Antibody Fv design against Gem-associated protein 7-like isoform X2

A phenylalanine on a strand of Gem-associated protein 7-like isoform X2, from Diaphorina citri, marks this site. It shares a hydrophobic patch with helix residues, next to a stretch rich in acidic side chains.

Target sequence: MDVDRTSSRSDEEIAAEMREKFLKTMSSLSGQPCTINMFERTVVTAEFQGTNSDLTEFYVRNLKTPIGTFHEHALLRVDDIVDIEI

Starting Fv: VH: EVQLVESGGGLVQPGGSLRLSCAASEIPILFHAMRWVRQAPGKGLEWVSDIKSSRYKSYADSVKGRFSISRDNSKNTMYLQMSDLRAEDTAVYYCARGSSRLRYAFDVWGQGTTVTVSS VL: DIQMTQSPASLSASVGDRVTISCQASQDISNYLNWYQHKPGRAPKLLIFDATSLHTGVPSRFSGSGSGTHFTLTISSLQPEDIATYYCLQNYNDPSTFGGGTKVEIK

Folding the sequences together gives this model.
């Protein structure tokens, strides 16, 4: 006779719920202006567009650099980012 | 509302290992500095470790060489790998985040997970 | 490491009293000083950042002052819900270091 022991949430179920909330949040941020603090105190501004499937690249539009350079489309490596303000 | 949820605490013998997790909702952890803070029984708060990116990790002297901080952006989860645990590592471990707007003040905290190091 | 010395270690005051907590840094930390409230069984809560800036949602009876090496947290009119341990934290250098805490109780 089998006993149902699924009354408590597993770590895998909790992780899946958190990932789902994360993906919904990322989708809702598309098009939002952001300030990106990069290594060596480089601060850029852009519009957030998205990320690749393994979350190692950050897609932005209208990137403005501190020296005044403008890029209509840009990919930023996540490892070069200190934090992001949106 | 942003939530941070710690897990992985428990009872472990001296010299043992544990991995703590801090899962985040509502905001990507890659957007923020992430931190571990602990409180031993009867003691105050103690900073343990920070991560801003794979390049920017720092540790308290009391845990250097024994603890390793990391994050997995695809799971929106930060980790603290603890090795060679000692009785003085017994504490409630909190994860927290900081943003550059607050000059990395810890503004969002988890509820904590308890680590007990005992024979 | 920067040492943060808090005083007093504990205090007891009446509802409505003005309460002042001190924090001293072992070196100049400019205004990189934060104040936290911690109640048992709860997550710590940020009150003040940059020594004087009130965090969103924190009651206006809390205020911070100081720069350099000496800082204070003031509760202008103590309320029953302010029973907690209060910590300063320097965020000037790694490692960030907390003061020893000040336990606030109601008489």
């Amino acid at each position: 006779m089998d006993v149902d022991r699924t009354s408590s949430r597993s770590d895998e179920e909790i992780a899946a719920e958190m990932r789902e909330k994360f993906l919904k949040t990322m989708s809702s941020l598309s098009g939002q202006p952001c300030t990106i603090n990069m290594f060596e105190r480089t601060v850029v501004t852009a519009e957030f567009q998205g990320t690749n499937s393994d979350l190692t690249e950050f897609y932005v539009r209208n990137l403005k650099t501190p020296i005044g350079t403008f890029h209509e489309h840009a990919l930023l490596r996540v490892d070069d980012i200190v934090d992001i303000e949106i | 509302e942003v939530q941070l949820v710690e897990s992985g605490g428990g009872l472990v013998q001296p010299g043992g290992s544990l991995r703590l997790s801090c899962a985040a909702s509502e905001i990507p952890i890659l957007f923020h500095a992430m931190r571990w803070v602990r409180q031993a029984p009867g003691k105050g708060l103690e900073w343990v470790s920070d991560i801003k990116s794979s390049r920017y990790k720092s540790y308290a002297d009391s845990v250097k060489g024994r603890f390793s901080i990391s994050r997995d952006n695809s799971k929106n989860t930060m980790y603290l790998q603890m090795s060679d645990l000692r009785a003085e590592d017994t504490a409630v471990y909190y994860c927290a985040r900081g943003s550059s707007r607050l000059r990395y003040a810890f503004d969002v905290w988890g509820q904590g997970t308890t680590v007990t190091v005992s024979s | 490491d920067i040492q943060m010395t808090q005083s007093p270690a504990s205090l007891s005051a009446s509802v409505g009293d003005r309460v002042t907590i001190s924090c001293q840094a072992s070196q100049d930390i400019s205004n990189y000083l934060n104040w936290y409230q911690h109640k048992p069984g709860r997550a710590p809560k940020l009150l003040i950042f940059d020594a004087t800036s009130l965090h969103t949602g924190v009651p206006s009876r809390f205020s911070g002052s100081g720069s350099g090496t000496h800082f204070t947290l003031t509760i202008s009119s103590l309320q029953p819900e302010d029973i907690a341990t209060y910590y300063c934290l320097q965020n000037y250098n790694d490692p960030s270091t907390f003061g020893g805490g000040t336990k606030v109780e109601i008489k």

Antibody residues carry H: or L: for the heavy or light chain, target residues have no prefix, and numbering is sequential along each chain. The phenylalanine, Phe58, faces CDR-H1, while CDR-H2 lies near Phe39 and Asp79, and CDR-H3 near Asp83 and Glu85. Each mutant is compared with the parent, the best design so far. All structures and binding effects are computed, and only experiments could confirm them.

1. Valine in place of H:Pro28 leaves computed binding about the same. Either small nonpolar residue at this CDR-H1 position rests against Phe22 and Met26 on the helix. H:Arg55 gains a hydrogen bond to the Asp79 backbone without evident benefit, and the parent stays.

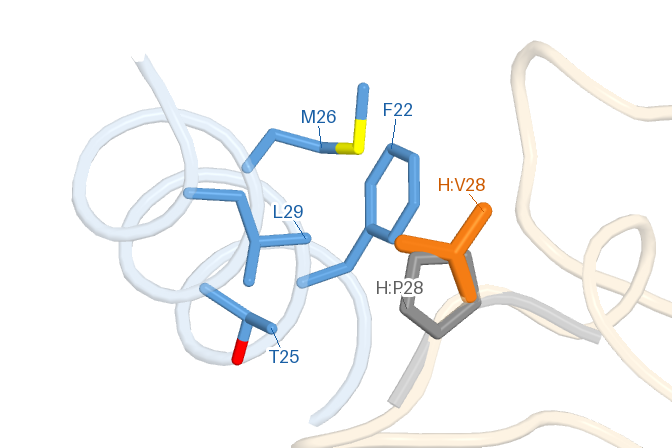
Valine (orange) in place of H:Pro28 (gray), with target residues Phe22, Thr25, Met26 and Leu29 in blue. Each close-up shows one of several predicted models, with close polar atoms joined by dashes; the text counts only contacts that most of the models share.

2. Phenylalanine in place of H:Leu30 scores level with the parent. The CDR-H1 leucine touches Phe58, and the larger ring also reaches Val78 and Ile84. The contacts do not explain why this extra packing brings no gain, and the change is set aside.

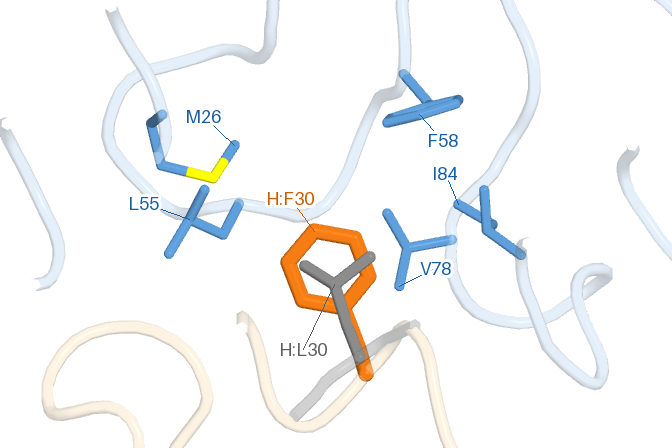
Phenylalanine in place of H:Leu30, with Phe58, Val78 and Ile84.

3. Phenylalanine in place of H:Leu30, with asparagine in place of H:Ser53, is predicted to be neutral. The ring again meets Phe58, Val78 and Ile84. In CDR-H2, serine only grazes Asp79 and Ile81, whereas the longer amide hydrogen-bonds to their backbones. Neither change is kept.

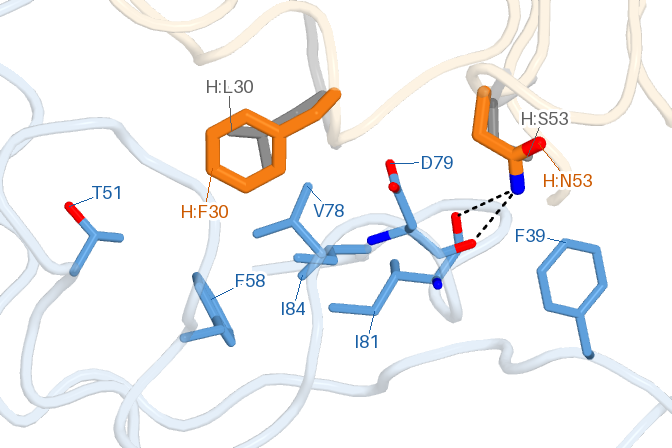
Phenylalanine in place of H:Leu30 and asparagine in place of H:Ser53, with Phe58, Val78, Asp79 and Ile81.

4. Tyrosine in place of H:Phe31, with arginine in place of H:Ser99, is predicted to weaken binding. The parent's phenylalanine sits among Met26, Leu29, Phe58, Ile84 and Ile86, while the CDR-H3 serine hardly reaches Asp83 and Glu85. The mutant cannot be placed reliably and is dropped. Burying a hydroxyl may be costly, but either change could be responsible.

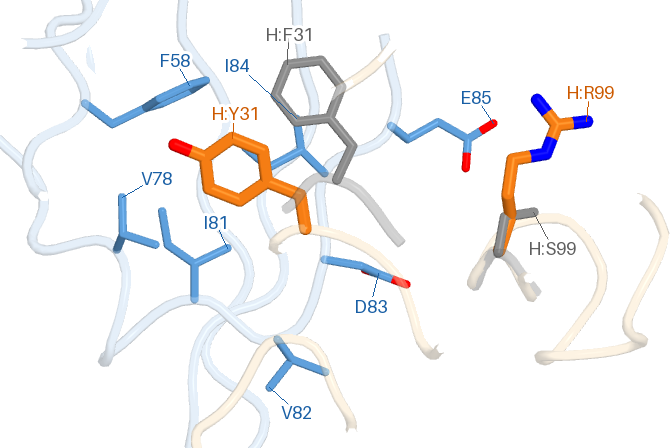
Tyrosine in place of H:Phe31 and arginine in place of H:Ser99, overlaid on the parent's pose by Phe58, Ile84 and Glu85.

5. With valine in place of H:Tyr56, computed binding goes down. This CDR-H2 tyrosine lies against Phe39, and without it the docking is uncertain. A short, branched side chain probably cannot replace the contact between rings, so tyrosine stays.

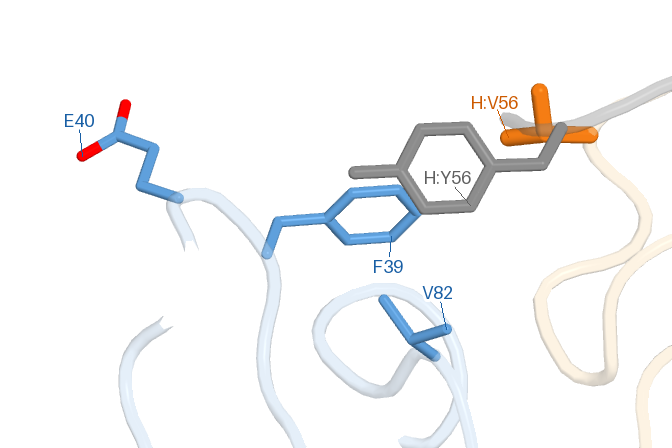
Valine in place of H:Tyr56, with Phe39, Glu40 and Val82.

6. Phenylalanine in place of H:Tyr104 is predicted to be harmless, though no improvement. Both rings lean on Asp83 from CDR-H3, suggesting that the hydroxyl contributes little here. The parent is retained.

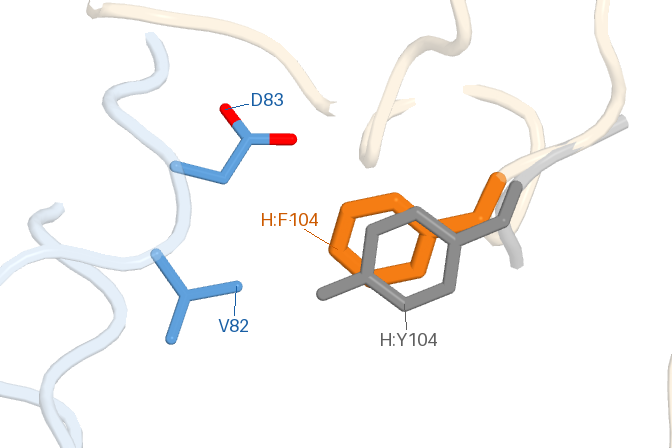
Phenylalanine in place of H:Tyr104, with Val82 and Asp83.

7. Tryptophan in place of both H:Leu30 and H:Lys52 makes the Fv less likely to bind, by the model. The original residues contact Phe58 and Val82 respectively, but the mutant has no dependable binding geometry. One or both bulky indoles may crowd the interface, and the pair is discarded.

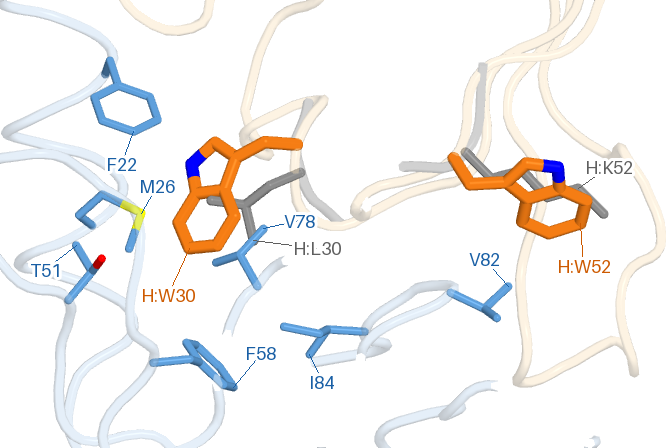
Tryptophan in place of H:Leu30 and H:Lys52, with Phe22, Phe58, Val78 and Val82.

8. Aspartate in place of H:Ile27, with histidine in place of H:Tyr56, scores below the parent and is not kept. The isoleucine has no stable target contact, the tyrosine meets Phe39, and the mutant's placement is unclear. A new charge might disturb CDR-H1, or histidine might partner Phe39 poorly.

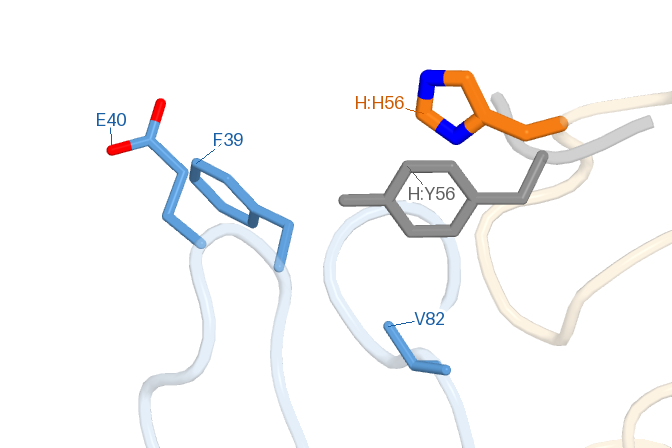
Histidine in place of H:Tyr56, overlaid on the parent's pose by Phe39, Glu40 and Val82.

9. Asparagine in place of H:Ser53, with arginine in place of H:Ser99, is predicted to strengthen binding. Where the serines made only glancing contact, asparagine hydrogen-bonds to the Ile81 backbone and arginine forms a salt bridge with Glu85. H:Arg55 also gains Phe39, while H:Ser100 loses a backbone hydrogen bond to Asp83. Both changes enter the parent, with their separate shares unknown. Arginine's acceptance here points to tyrosine as the likelier problem in mutant 4.

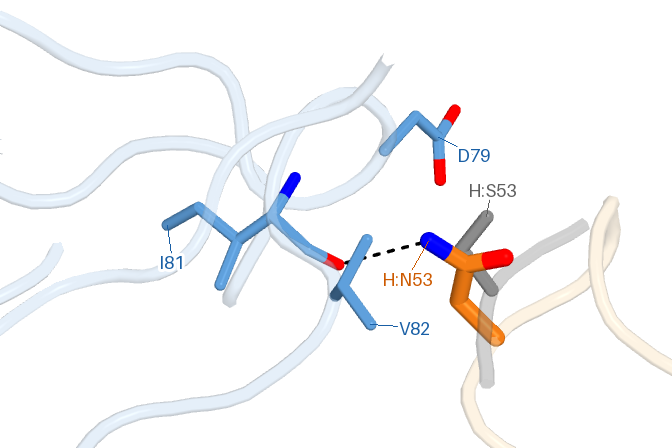
Asparagine in place of H:Ser53, with Asp79, Ile81 and Val82.

10. Proline in place of H:Arg99 is predicted to be harmful. It removes the charge that pairs with Glu85, and no trustworthy complex emerges. Proline's constrained backbone may also distort CDR-H3. Arginine remains.

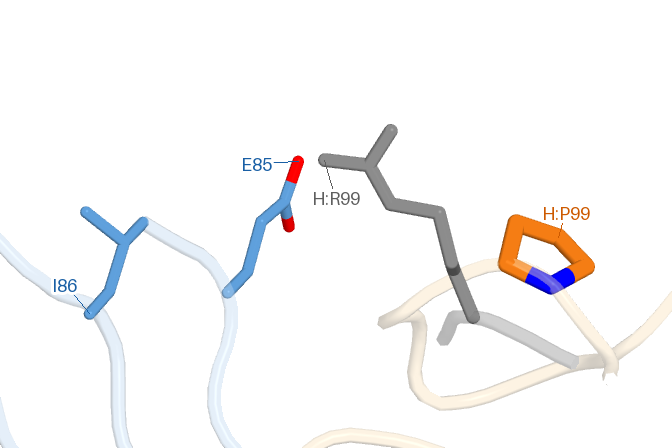
Proline in place of H:Arg99, with Glu85 and Ile86.

11. With valine in place of H:Pro28 and phenylalanine in place of H:Tyr104, computed binding goes up, and both are kept. Proline in this parent touches Phe22, Thr25, Met26 and Leu29, of which valine retains only Met26. The ring at H:104 trades its Asp83 contacts for nonpolar Val82. Meanwhile H:Leu30 gains Val78 and H:Phe31 gains Phe48, although H:Ser100 loses hydrogen bonds to Glu85. Each change was neutral alone in the earlier parent, so the benefit may depend on their pairing or on the new background.

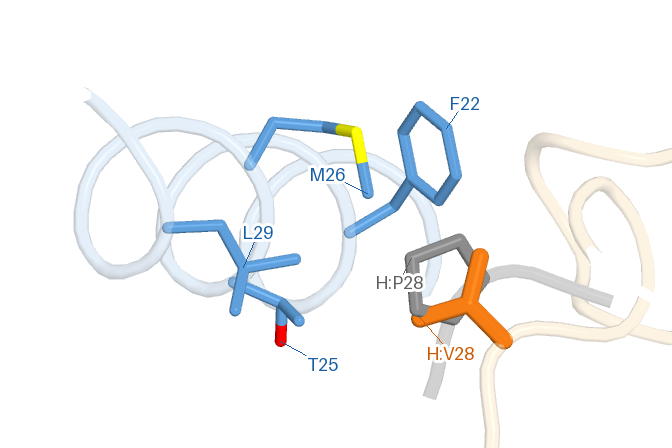
Valine in place of H:Pro28, with Phe22, Thr25, Met26 and Leu29.

12. Leucine in place of H:Phe31 is predicted to weaken binding. It preserves the backbone hydrogen bond with Ile84 and still touches Phe58 and Ile84, but loses Met26, Leu29, Phe48 and Ile86. The smaller side chain apparently underfills the pocket, so phenylalanine stays.

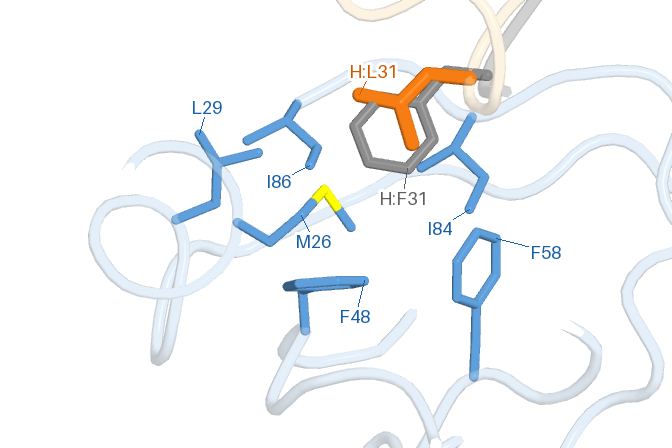
Leucine in place of H:Phe31, with Met26, Leu29, Phe48, Phe58, Ile84 and Ile86.

13. Proline in place of H:Ala33 scores above the parent and is carried forward. Alanine only brushes Val82, whereas proline sits against Asp83. Neighbouring H:His32 gains a hydrogen bond to Asp83, and H:Ser100 regains a backbone hydrogen bond to Glu85. Proline may hold CDR-H1 in a shape that suits this strand.

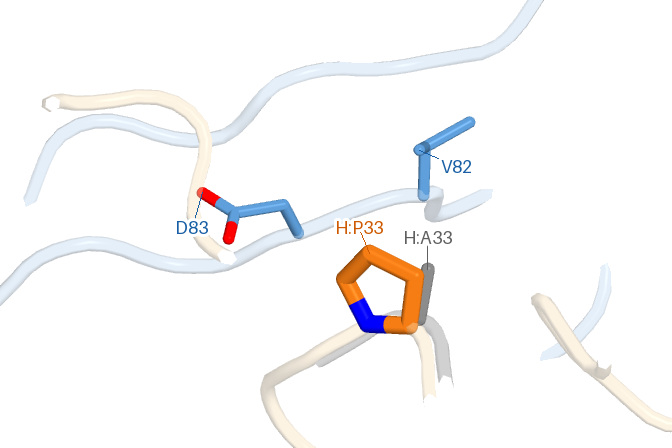
Proline in place of H:Ala33, with Val82 and Asp83.

14. Phenylalanine in place of H:Leu30 is predicted to be helpful, and it joins the parent. The ring keeps leucine's contacts with Phe58 and Val78 and adds Phe22, Thr51 and Leu55, while H:Val28 eases off Met26. The same change was neutral in mutant 2, so the intervening changes may let the ring settle differently in the hydrophobic patch.

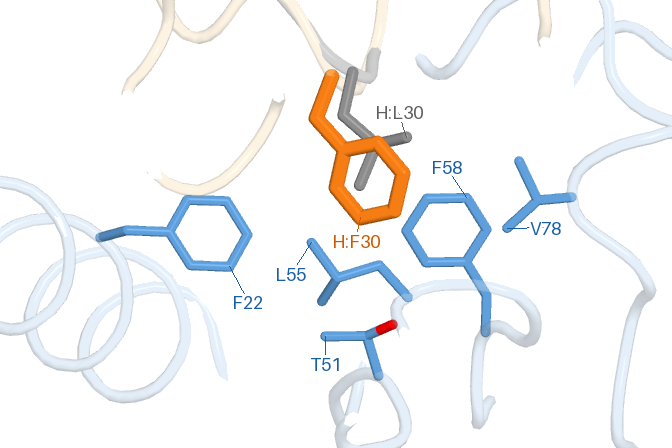
Phenylalanine in place of H:Leu30, with Phe22, Thr51, Leu55, Phe58 and Val78.

15. With tyrosine in place of H:Arg55 and histidine in place of H:Tyr56, computed binding goes down sharply. These CDR-H2 positions still touch Asp79 and Phe39 respectively, so the contacts do not explain the fall. Losing positive charge beside Asp79, or presenting a more polar ring to Phe39, could contribute. Both changes are dropped.

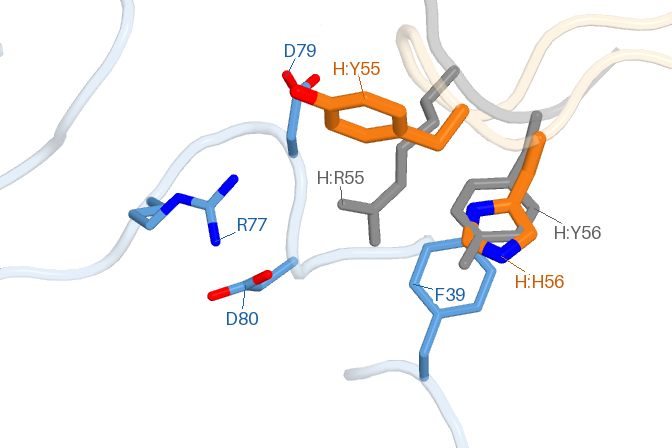
Tyrosine in place of H:Arg55 and histidine in place of H:Tyr56, with Phe39, Arg77, Asp79 and Asp80.

16. Glutamate in place of L:Tyr32 makes little difference to predicted binding. The CDR-L1 tyrosine has no consistent target contact, and glutamate merely skims Arg41. The opposite charges seem too loosely associated to matter, and the parent stands.

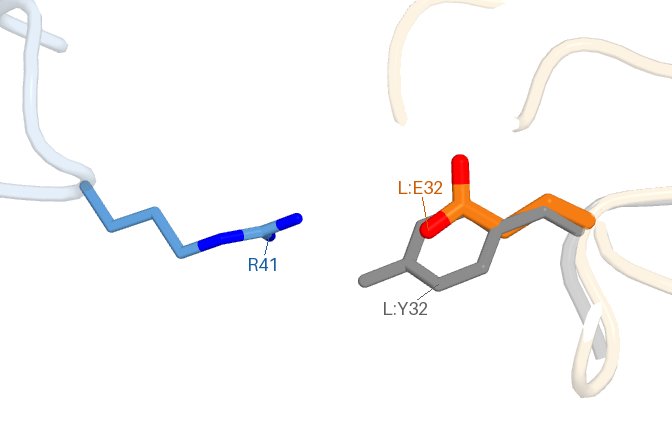
Glutamate in place of L:Tyr32, with Arg41.

17. Glutamine in place of H:Val28, with tryptophan in place of H:Phe104, gives a mutant less likely to bind, by the model. Glutamine lies more closely against Thr25 and Met26 than valine does, and tryptophan keeps the contacts with Asn37, Val82 and Asp83. Nothing in these contacts explains the decline or singles out either change. Neither is adopted.

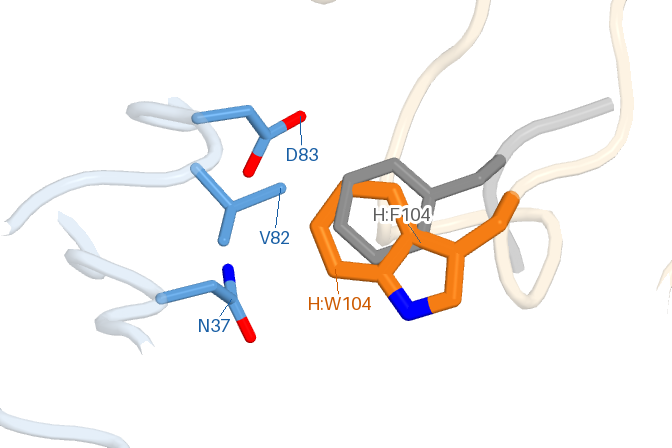
Tryptophan in place of H:Phe104, with Asn37, Val82 and Asp83.

18. Aspartate in place of H:Tyr56, with glutamine in place of H:Arg99, scores far below the parent and is discarded. The ring facing Phe39 and the charge pairing with Glu85 are both gone, and the model finds no convincing arrangement. Both changes also make the Fv more negative, which probably suits this acidic surface poorly.

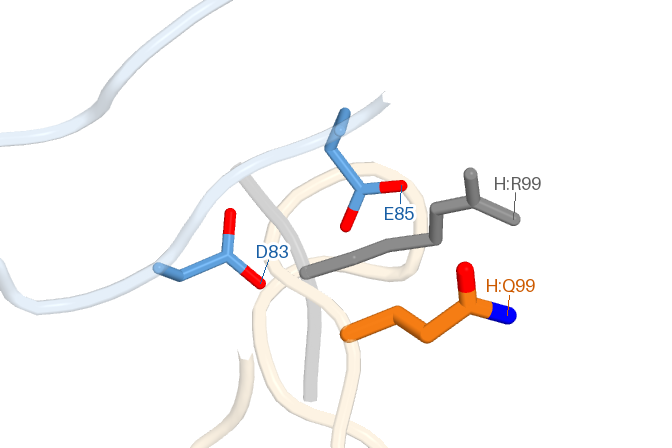
Glutamine in place of H:Arg99, with Asp83 and Glu85.

The best design overall is mutant 14, which has a confidently modelled interface and scores far above the start in predicted binding. Its new residues are H:Val28, H:Phe30, H:Pro33, H:Asn53, H:Arg99 and H:Phe104.

Final Fv: VH: EVQLVESGGGLVQPGGSLRLSCAASEIVIFFHPMRWVRQAPGKGLEWVSDIKNSRYKSYADSVKGRFSISRDNSKNTMYLQMSDLRAEDTAVYYCARGRSRLRFAFDVWGQGTTVTVSS VL: DIQMTQSPASLSASVGDRVTISCQASQDISNYLNWYQHKPGRAPKLLIFDATSLHTGVPSRFSGSGSGTHFTLTISSLQPEDIATYYCLQNYNDPSTFGGGTKVEIK

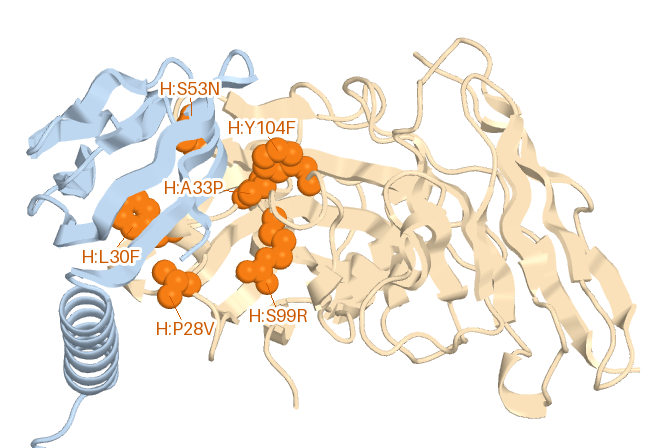
The final complex, with the target pale blue, the Fv pale orange and side chains that differ from the start as orange spheres.

The predictions favor a heavy-chain interface with phenylalanines at H:30 and H:31 filling the hydrophobic patch around Phe58, and the H:31 backbone paired with Ile84. Proline at H:33 helps, with H:His32 bonding to Asp83. In CDR-H2, the favored design has tyrosine at H:56 against Phe39, an amide at H:53 for the target backbone and arginine at H:55 beside Asp79. In CDR-H3, arginines at H:99 and H:101 complement Glu85, H:Ser100 supplies hydrogen bonds and H:Phe104 covers Val82. Framework residues H:Asp72 and H:Ser74 add polar contacts with Arg19.

The predictions argue against smaller aliphatic residues at H:31 or H:56 and against proline at H:99. Evidence from paired changes, which is less certain, also discourages tyrosine at H:31, histidine or aspartate at H:56, added tryptophans and loss of positive charge near the acidic stretch. A neutral change can merit another try once its surroundings have changed, as at H:30.